# Designing a minibinder against a glycosyltransferase

The target was a glycosyltransferase from Enterobacteriaceae, or possibly one domain of it.

Target sequence: MKNIAFIITKSEIGGAQTWVNEIANLMKDDCNVYLITSDDGWLTQSNNFHGVYIIPGVKKYFSVSAYFKLIKFLRDNKITSLVASSANAGIYARLAKLACRFNCVYVSHGWSCLYNGDDLKIFFL

Starting binder: QSEYFRIRYRGDTATAEFRGDKMTVTDVDRDTFFAKADNRSILVFPDDDGKAILIVTDDGKAKKYTGKYTIDDDDDDDSRTLTIVINQ

Predicted complex (target, then binder):
């Protein structure tokens, strides 16, 4: 089975989190689906993930500690594909490709505008 | 009835087509990509043996499909066409 991870900055309920949870539900019988986020919340309570990993620093524009924690997780779990569902998560995911071998895509649906997504300048990803 | 997803990559641009509708490829990394239209998005993961997993989200409803890659390279201008035949 392939190991696929979603990285999203916030775990509280929202459009992006609901989409991630729905996809995890669809894929969990075919893939080991992992969640990477900054804190516990609605999404981390889901039963659809094979594993959940909390990296508080991914909510920051840049944290060396968060970067190395992400790299370690990706290597330890042999993640082959990483889907980034928020702007900050996308930055960490792209930087992680410098140290790890995996496929990475950023999903930009405008979900970062639903709440607390007040930096619209980042949304043109 | 077979459905197709097709992406044409040429130079720095990529265009995608699904069910006769053009879609914008917003990100791609090898055989993994994400494409959007007004009411639809498609997320594609590579699987083993030339197969792909597709998540098609139509009007907020996601469905999973499996498909098979066909890849054509055109040596004349470095174009690549990926066609995914979707299993029903």
């Amino acid at each position: 089975m392939k190991n696929i991870a979603f990285i999203i900055t916030k775990s509280e309920i929202g459009g992006a989190q609901t989409w991630v949870n729905e996809i995890a539900n669809l894929m969990k019988d075919d893939c080991n689906v992992y969640l990477i986020t900054s804190d516990d919340g609605w999404l981390t309570q889901s039963n659809n993930f094979h594993g959940v990993y909390i990296i508080p620093g991914v909510k920051k524009y840049f944290s060396v500690s968060a970067y190395f924690k992400l790299i370690k997780f990706l290597r330890d779990n042999k993640i082959t594909s990483l889907v980034a569902s928020s702007a900050n998560a996308g930055i960490y995911a792209r930087l992680a490709k410098l140290a790890c071998r995996f496929n990475c895509v950023y999903v930009s649906h405008g979900w970062s505008c639903l709440y607390n997504g007040d930096d619209l300048k980042i949304f043109f990803l | 009835q077979s459905e197709y997803f097709r992406i044409r990559y040429r130079g720095d641009t990529a265009t995608a087509e699904f069910r006769g509708d053009k879609m914008t490829v917003t990100d791609v990394d090898r055989d993994t990509f994400f494409a959007k239209a007004d009411n639809r998005s498609i997320l594609v993961f590579p699987d083993d043996d030339g197969k792909a997993i597709l998540i098609v989200t139509d009007d907020g409803k996601a469905k999973k499909y499996t498909g098979k890659y066909t890849i054509d390279d055109d040596d004349d201008d470095d174009s690549r066409t990926l066609t995914i035949v979707i299993n029903q």

All structures and binding outcomes here came from prediction, and none was measured.

## The helical patch and the strand edge

The first mutant changed the binder's I to L at position 53 and I to F at position 55. Its predicted grip on the target was tighter than before. Both positions lay on binder strand 6. F55 kept isoleucine's contacts with target I23 and M27 and added L26, while L53 rested against target D30 where I53 had only grazed C31. The larger ring plausibly covered this hydrophobic helix face better, although neither mutation was tested alone. This became the working design.

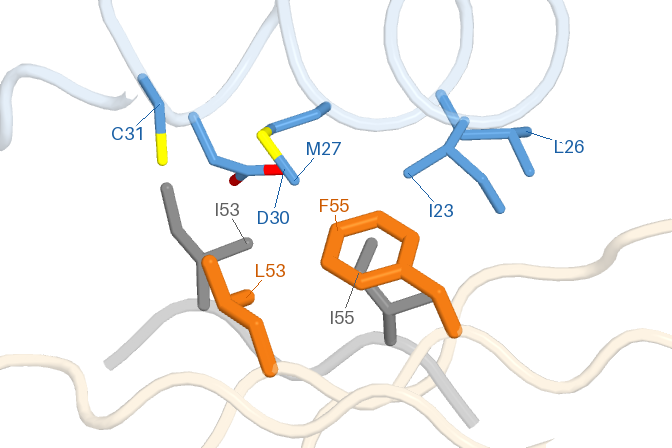
I to F at position 55 and I to L at position 53 near target I23, L26, M27, D30 and C31, with old side chains gray, new ones orange and target residues blue. In every panel, a dashed line is a polar contact in that particular model; a bond that most other predictions lack is treated as absent in the text.

For V to T at position 28 with F to Y at position 55, the predicted binding verdict was unfavorable. Y55 met the same target residues as F55, while T28, on strand 3, lost valine's faint contact with target V105. Each mutation added a hydroxyl, which is costly to bury without a partner, so either could have been responsible. Neither was kept.

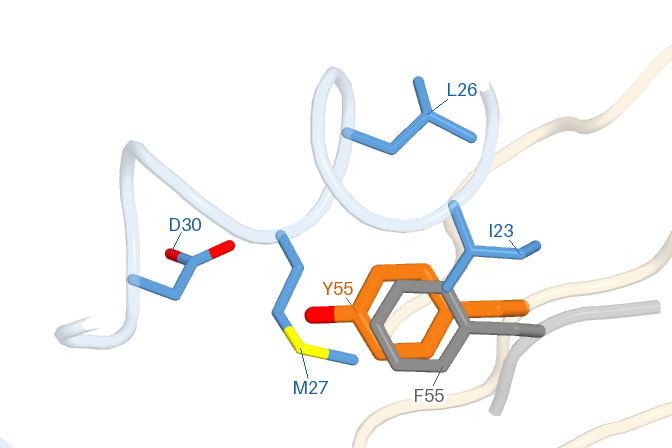
F to Y at position 55, with target I23, L26, M27 and D30.

Changing D to V at position 27 and L to T at position 53 produced weaker predicted binding. On binder strand 3, D27 had formed a salt bridge with target R94, packed against V105 and hydrogen-bonded to the Y106 backbone. Valine, with no charge, kept none of this, and the shorter T53 no longer reached target D30. Either loss could have mattered, and the working design stood.

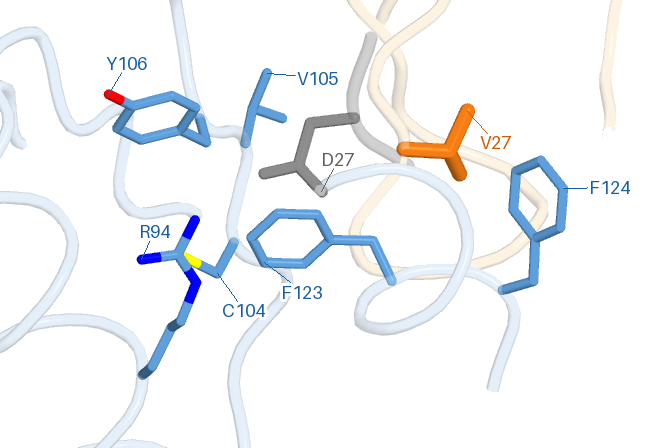
D to V at position 27, with target R94, V105 and Y106.

With Y to E at position 9 and T to Y at position 13, the modelled grip was no tighter or looser than before. These positions, on binder strands 1 and 2, had made no lasting contact with the target. E9 only brushed target K121 and F124, and Y13 stayed clear. The mutations were not carried forward.

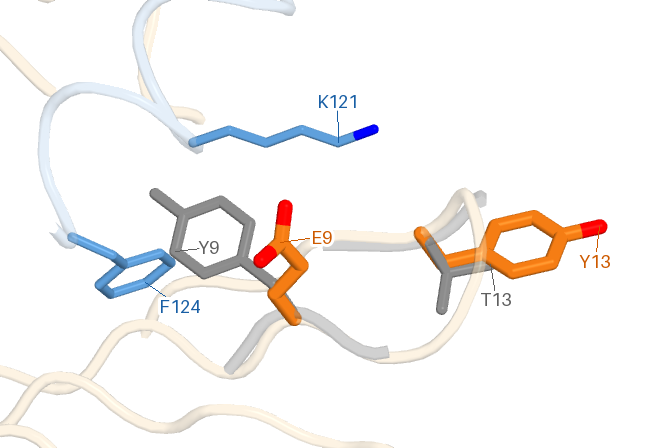
Y to E at position 9 and T to Y at position 13, with target K121 and F124 and the old binder overlaid on the new pose.

For G to E at position 11 with D to Y at position 27, the computed verdict was unfavorable. Loop position 11 stayed off the target. Y27 gave up aspartate's contacts with target R94, V105 and Y106 for a glancing touch on F123, and the binder shifted. The mutant was dropped. Together with the valine result, it suggested that this site suited a short, acidic side chain.

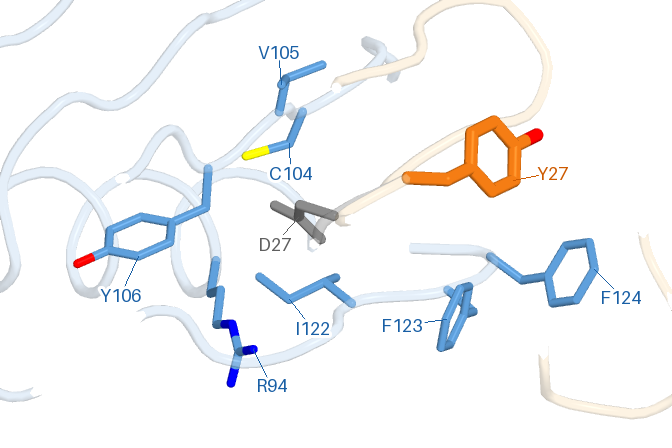
D to Y at position 27, with target R94, V105, Y106 and F123.

## The aromatic contacts and the charged rim

Mutating F to L at position 34 and F to R at position 55 produced far weaker predicted binding. F34, on binder strand 4, had packed against target V107, and F55 against the helix. The mutant could not be placed reliably, so its contacts were unknown. Putting a charge on the hydrophobic patch was a likely cause, though losing the ring at 34 may have contributed. Both were discarded.

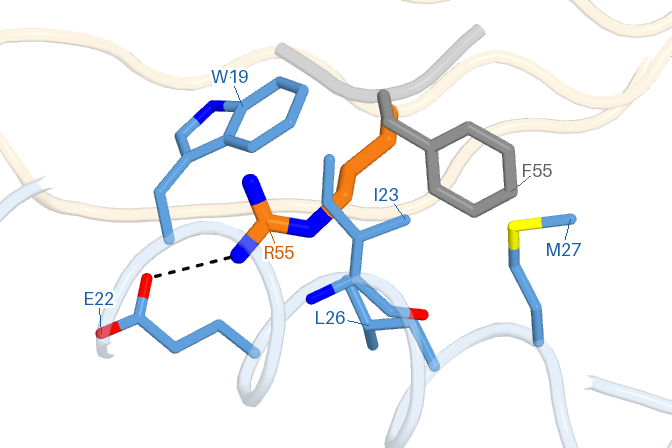
F to R at position 55, with target W19, E22, I23, L26 and M27.

With F to L at position 33 and K to V at position 64, the predicted grip was far looser than before. K64, on binder strand 7, had lain against target L26 and formed a salt bridge with D30, a double role suited to lysine's long chain and charged tip. Binder F33 had only skimmed target V105. No dependable pose emerged to show which mutation mattered, and neither was kept.

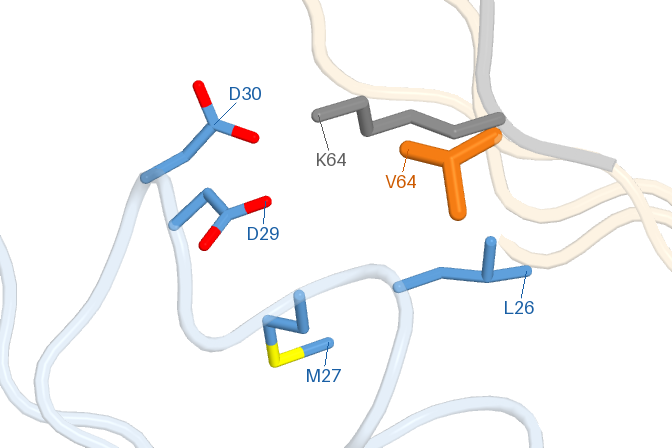
K to V at position 64, overlaid on the earlier design's pose, with target L26, M27 and D30.

For R to K at position 30 with L to M at position 53, the predicted verdict was neutral. The binder's loop residue R30 had hydrogen-bonded to target N103 and the F102 backbone, but sat near the like charge of K97. K30 lost both the bonds and that close approach, perhaps an even trade. M53 leaned on target C31 instead of D30. The working design was unchanged.

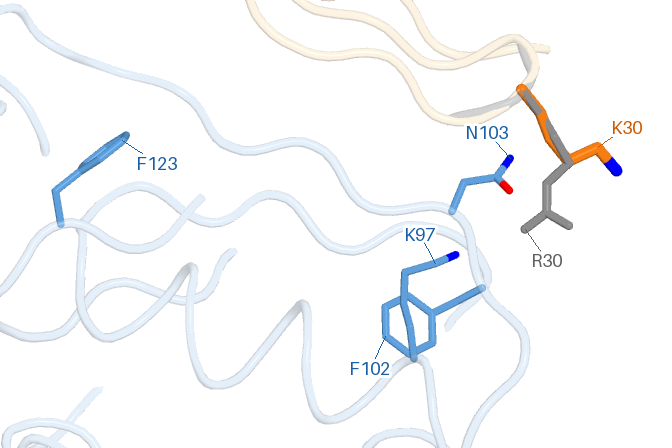
R to K at position 30, with target K97, F102 and N103.

Changing D to E at position 12 and K to R at position 61 left predicted binding unaltered. Both mutations preserved charge at peripheral sites: loop position 12 made no stable target contact, and position 61, on strand 7, just grazed target E22 with either side chain. Neither was adopted.

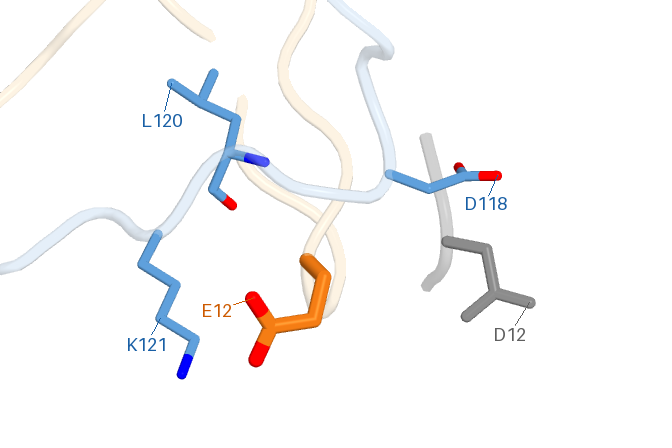
D to E at position 12, with target D118, L120 and K121 and the old binder overlaid on the new pose.

With Y to P at position 9 and F to W at position 55, the modelled grip was looser than before. W55 still covered target I23, L26 and M27, and contacts appeared elsewhere, including a salt bridge from binder D12 to target K121. The contacts therefore did not explain the decline. Tryptophan may have been too bulky, or proline may have disturbed strand 1. The mutant was set aside.

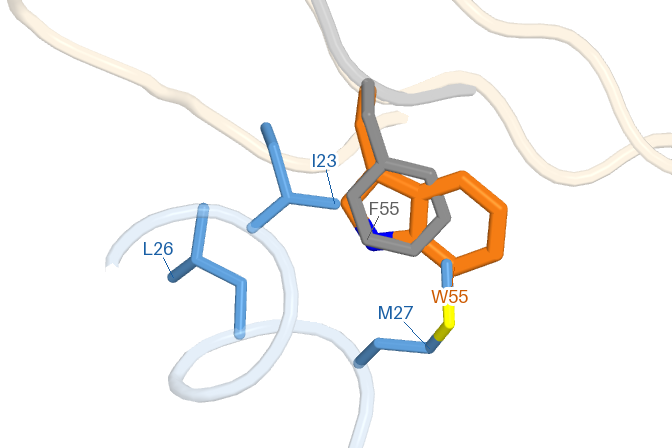
F to W at position 55, with target I23, L26 and M27.

For F to Q at position 33 with F to Y at position 34, the computed verdict was strongly unfavorable. Q33 packed against target V105, while Y34 kept target V107, added Y106 and hydrogen-bonded to the S108 backbone. However, the binder moved, and its D27 traded target R94, V105 and Y106 for a hydrogen bond to S108. The local gains apparently cost a more valuable anchor, and were not kept.

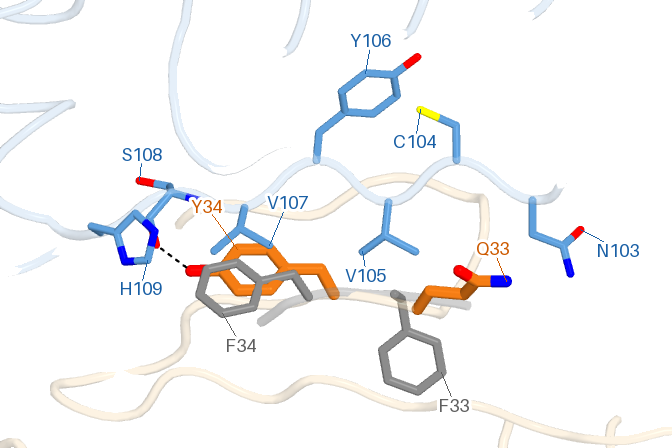
F to Y at position 34 and F to Q at position 33, with target V105, Y106, V107 and S108.

Mutating F to Y at position 33 and K to I at position 64 produced far weaker predicted binding. No trustworthy pose was found, and the mutant was dropped. Isoleucine, like valine, could not supply lysine's salt bridge to target D30. Yet every mutant that altered binder F33 fared very poorly, even with K64 intact, so that ring may have supported the binder's own fold.

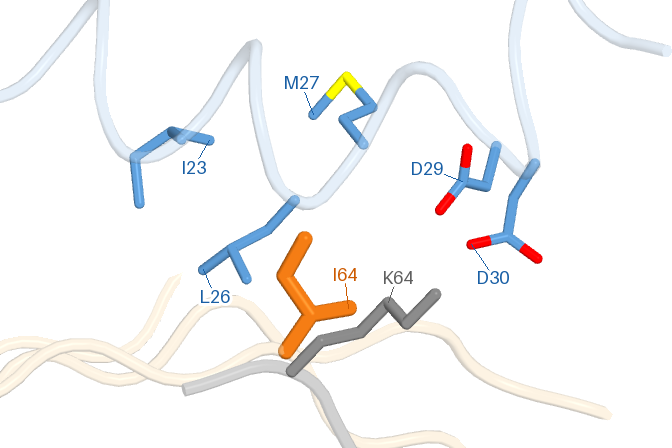
K to I at position 64, overlaid on the earlier design's pose, with target I23, L26, M27 and D30.

## Around target W19, N103 and D30

With D to R at position 31 and T to A at position 57, the predicted grip was looser than before. T57, on binder strand 6, had both packed against and hydrogen-bonded to target W19, which alanine scarcely reached. In the loop, R31 lay more fully against target N103 than aspartate had. The pose shifted, and binder D27 lost its anchoring contacts. Either mutation could have caused the movement, and neither was retained.

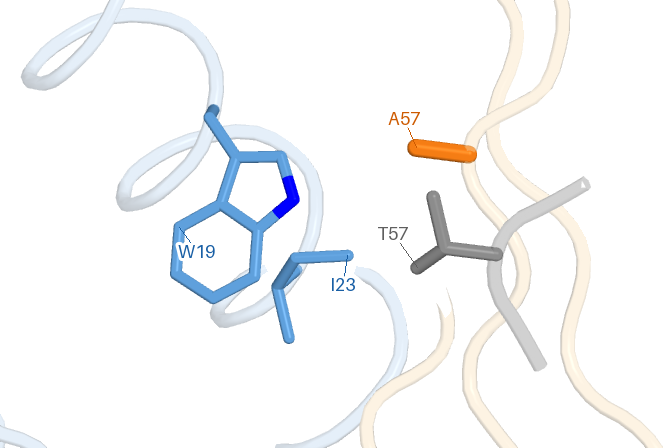
T to A at position 57, with target W19 and I23.

For A to I at position 14 with T to H at position 57, the modelled verdict was unfavorable. Position 14, on strand 2, stayed off the target. H57 still packed against target W19 but hydrogen-bonded to E22 instead. Binder L43 lost its packing on W19, though binder S41 gained a hydrogen bond to it. Threonine's compact, polar side chain may have fitted best here, and the working design kept it.

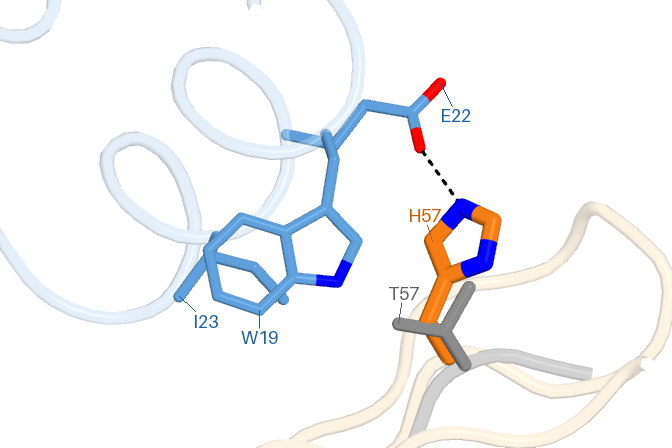
T to H at position 57, with target W19, E22 and I23.

Changing D to E at position 29 and G to S at position 60 produced weaker predicted binding. On strand 3, E29 preserved aspartate's salt bridge to target K97, its packing on N103 and its hydrogen bond to the C104 backbone. Neighboring binder R30, however, lost its bond to target F102. S60, like glycine, only brushed target E22. The longer acid may have nudged the adjacent loop, or serine may have strained a turn, but the contacts did not settle it. Both were dropped.

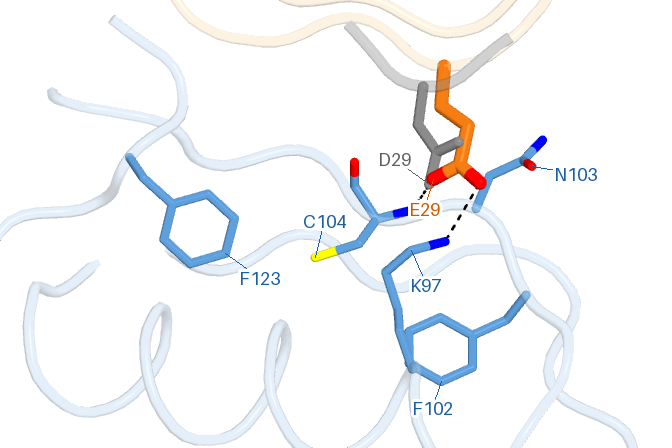
D to E at position 29, with target K97, F102, N103 and C104.

With T to V at position 32 and T to R at position 66, the predicted grip was tighter than before. On strand 4, T32 had hydrogen-bonded to target N103 and packed against V105. Valine, with a methyl in place of the hydroxyl, packed along N103, C104 and V105. On strand 7, R66 formed a salt bridge with target D30, which threonine had not reached. Binder D31 also gained a salt bridge to target K2, while binder R30 lost its hydrogen bonds but moved away from target K97. Packing, charge pairing or both may have helped, and this became the working design.

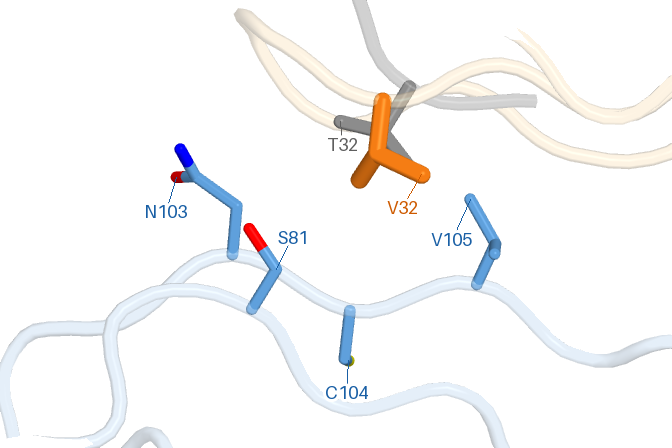
T to V at position 32, with target S81, N103, C104 and V105.

For L to F at position 53 with K to R at position 61, the computed verdict against the new working design was unfavorable. F53 rested on target D30 as leucine had, and R61 still only grazed target E22, so the contacts offered no explanation. Because R61 had appeared earlier in a neutral mutant, the rigid ring at 53 was the likelier cause. Neither mutation was kept.

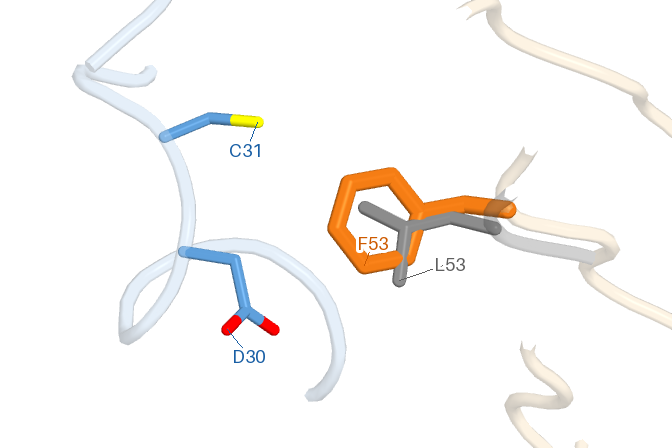
L to F at position 53, with target D30 and C31.

## The interface as a whole

The best design carried I to L at position 53, I to F at position 55, T to V at position 32 and T to R at position 66. It was predicted to bind far better than the starting binder, with a confidently modelled interface.

Final binder: QSEYFRIRYRGDTATAEFRGDKMTVTDVDRDVFFAKADNRSILVFPDDDGKALLFVTDDGKAKKYRGKYTIDDDDDDDSRTLTIVINQ

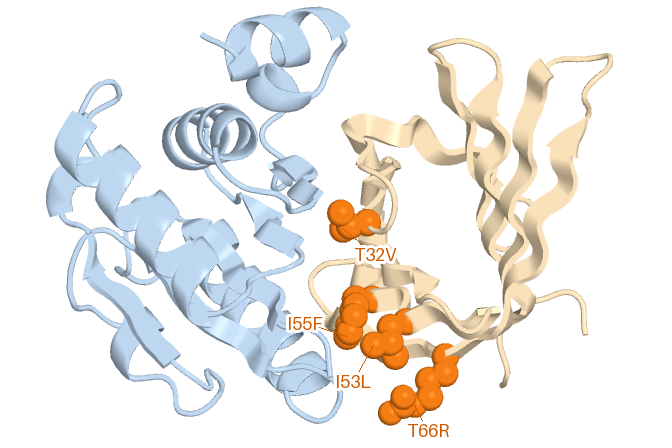
The final complex, with the target pale blue, the binder pale orange and side chains that differ from the start as orange spheres.

Along the target's strand, the predictions favored short acids at binder positions 27 and 29, which paired with target R94 and K97 while bonding to the strand's backbone. Beside them, the favored design had valine at 32 and phenylalanines at 33 and 34. Against the target's helix, the predictions favored phenylalanine at binder position 55 for I23, L26 and M27, and threonine at 57 for W19. Around target D30, they favored leucine or methionine at binder position 53 and long, positive side chains at 64 and 66. Binder L43 and F45 supplied further hydrophobic packing but were never varied.

Because mutations came in pairs, these preferences remained inferences. With that caution, the predictions favored avoiding a charge, a hydroxyl or a larger ring at binder position 55, an aromatic ring at 53, loss of charge at 27 or 64, and replacement of F33, F34 or T57.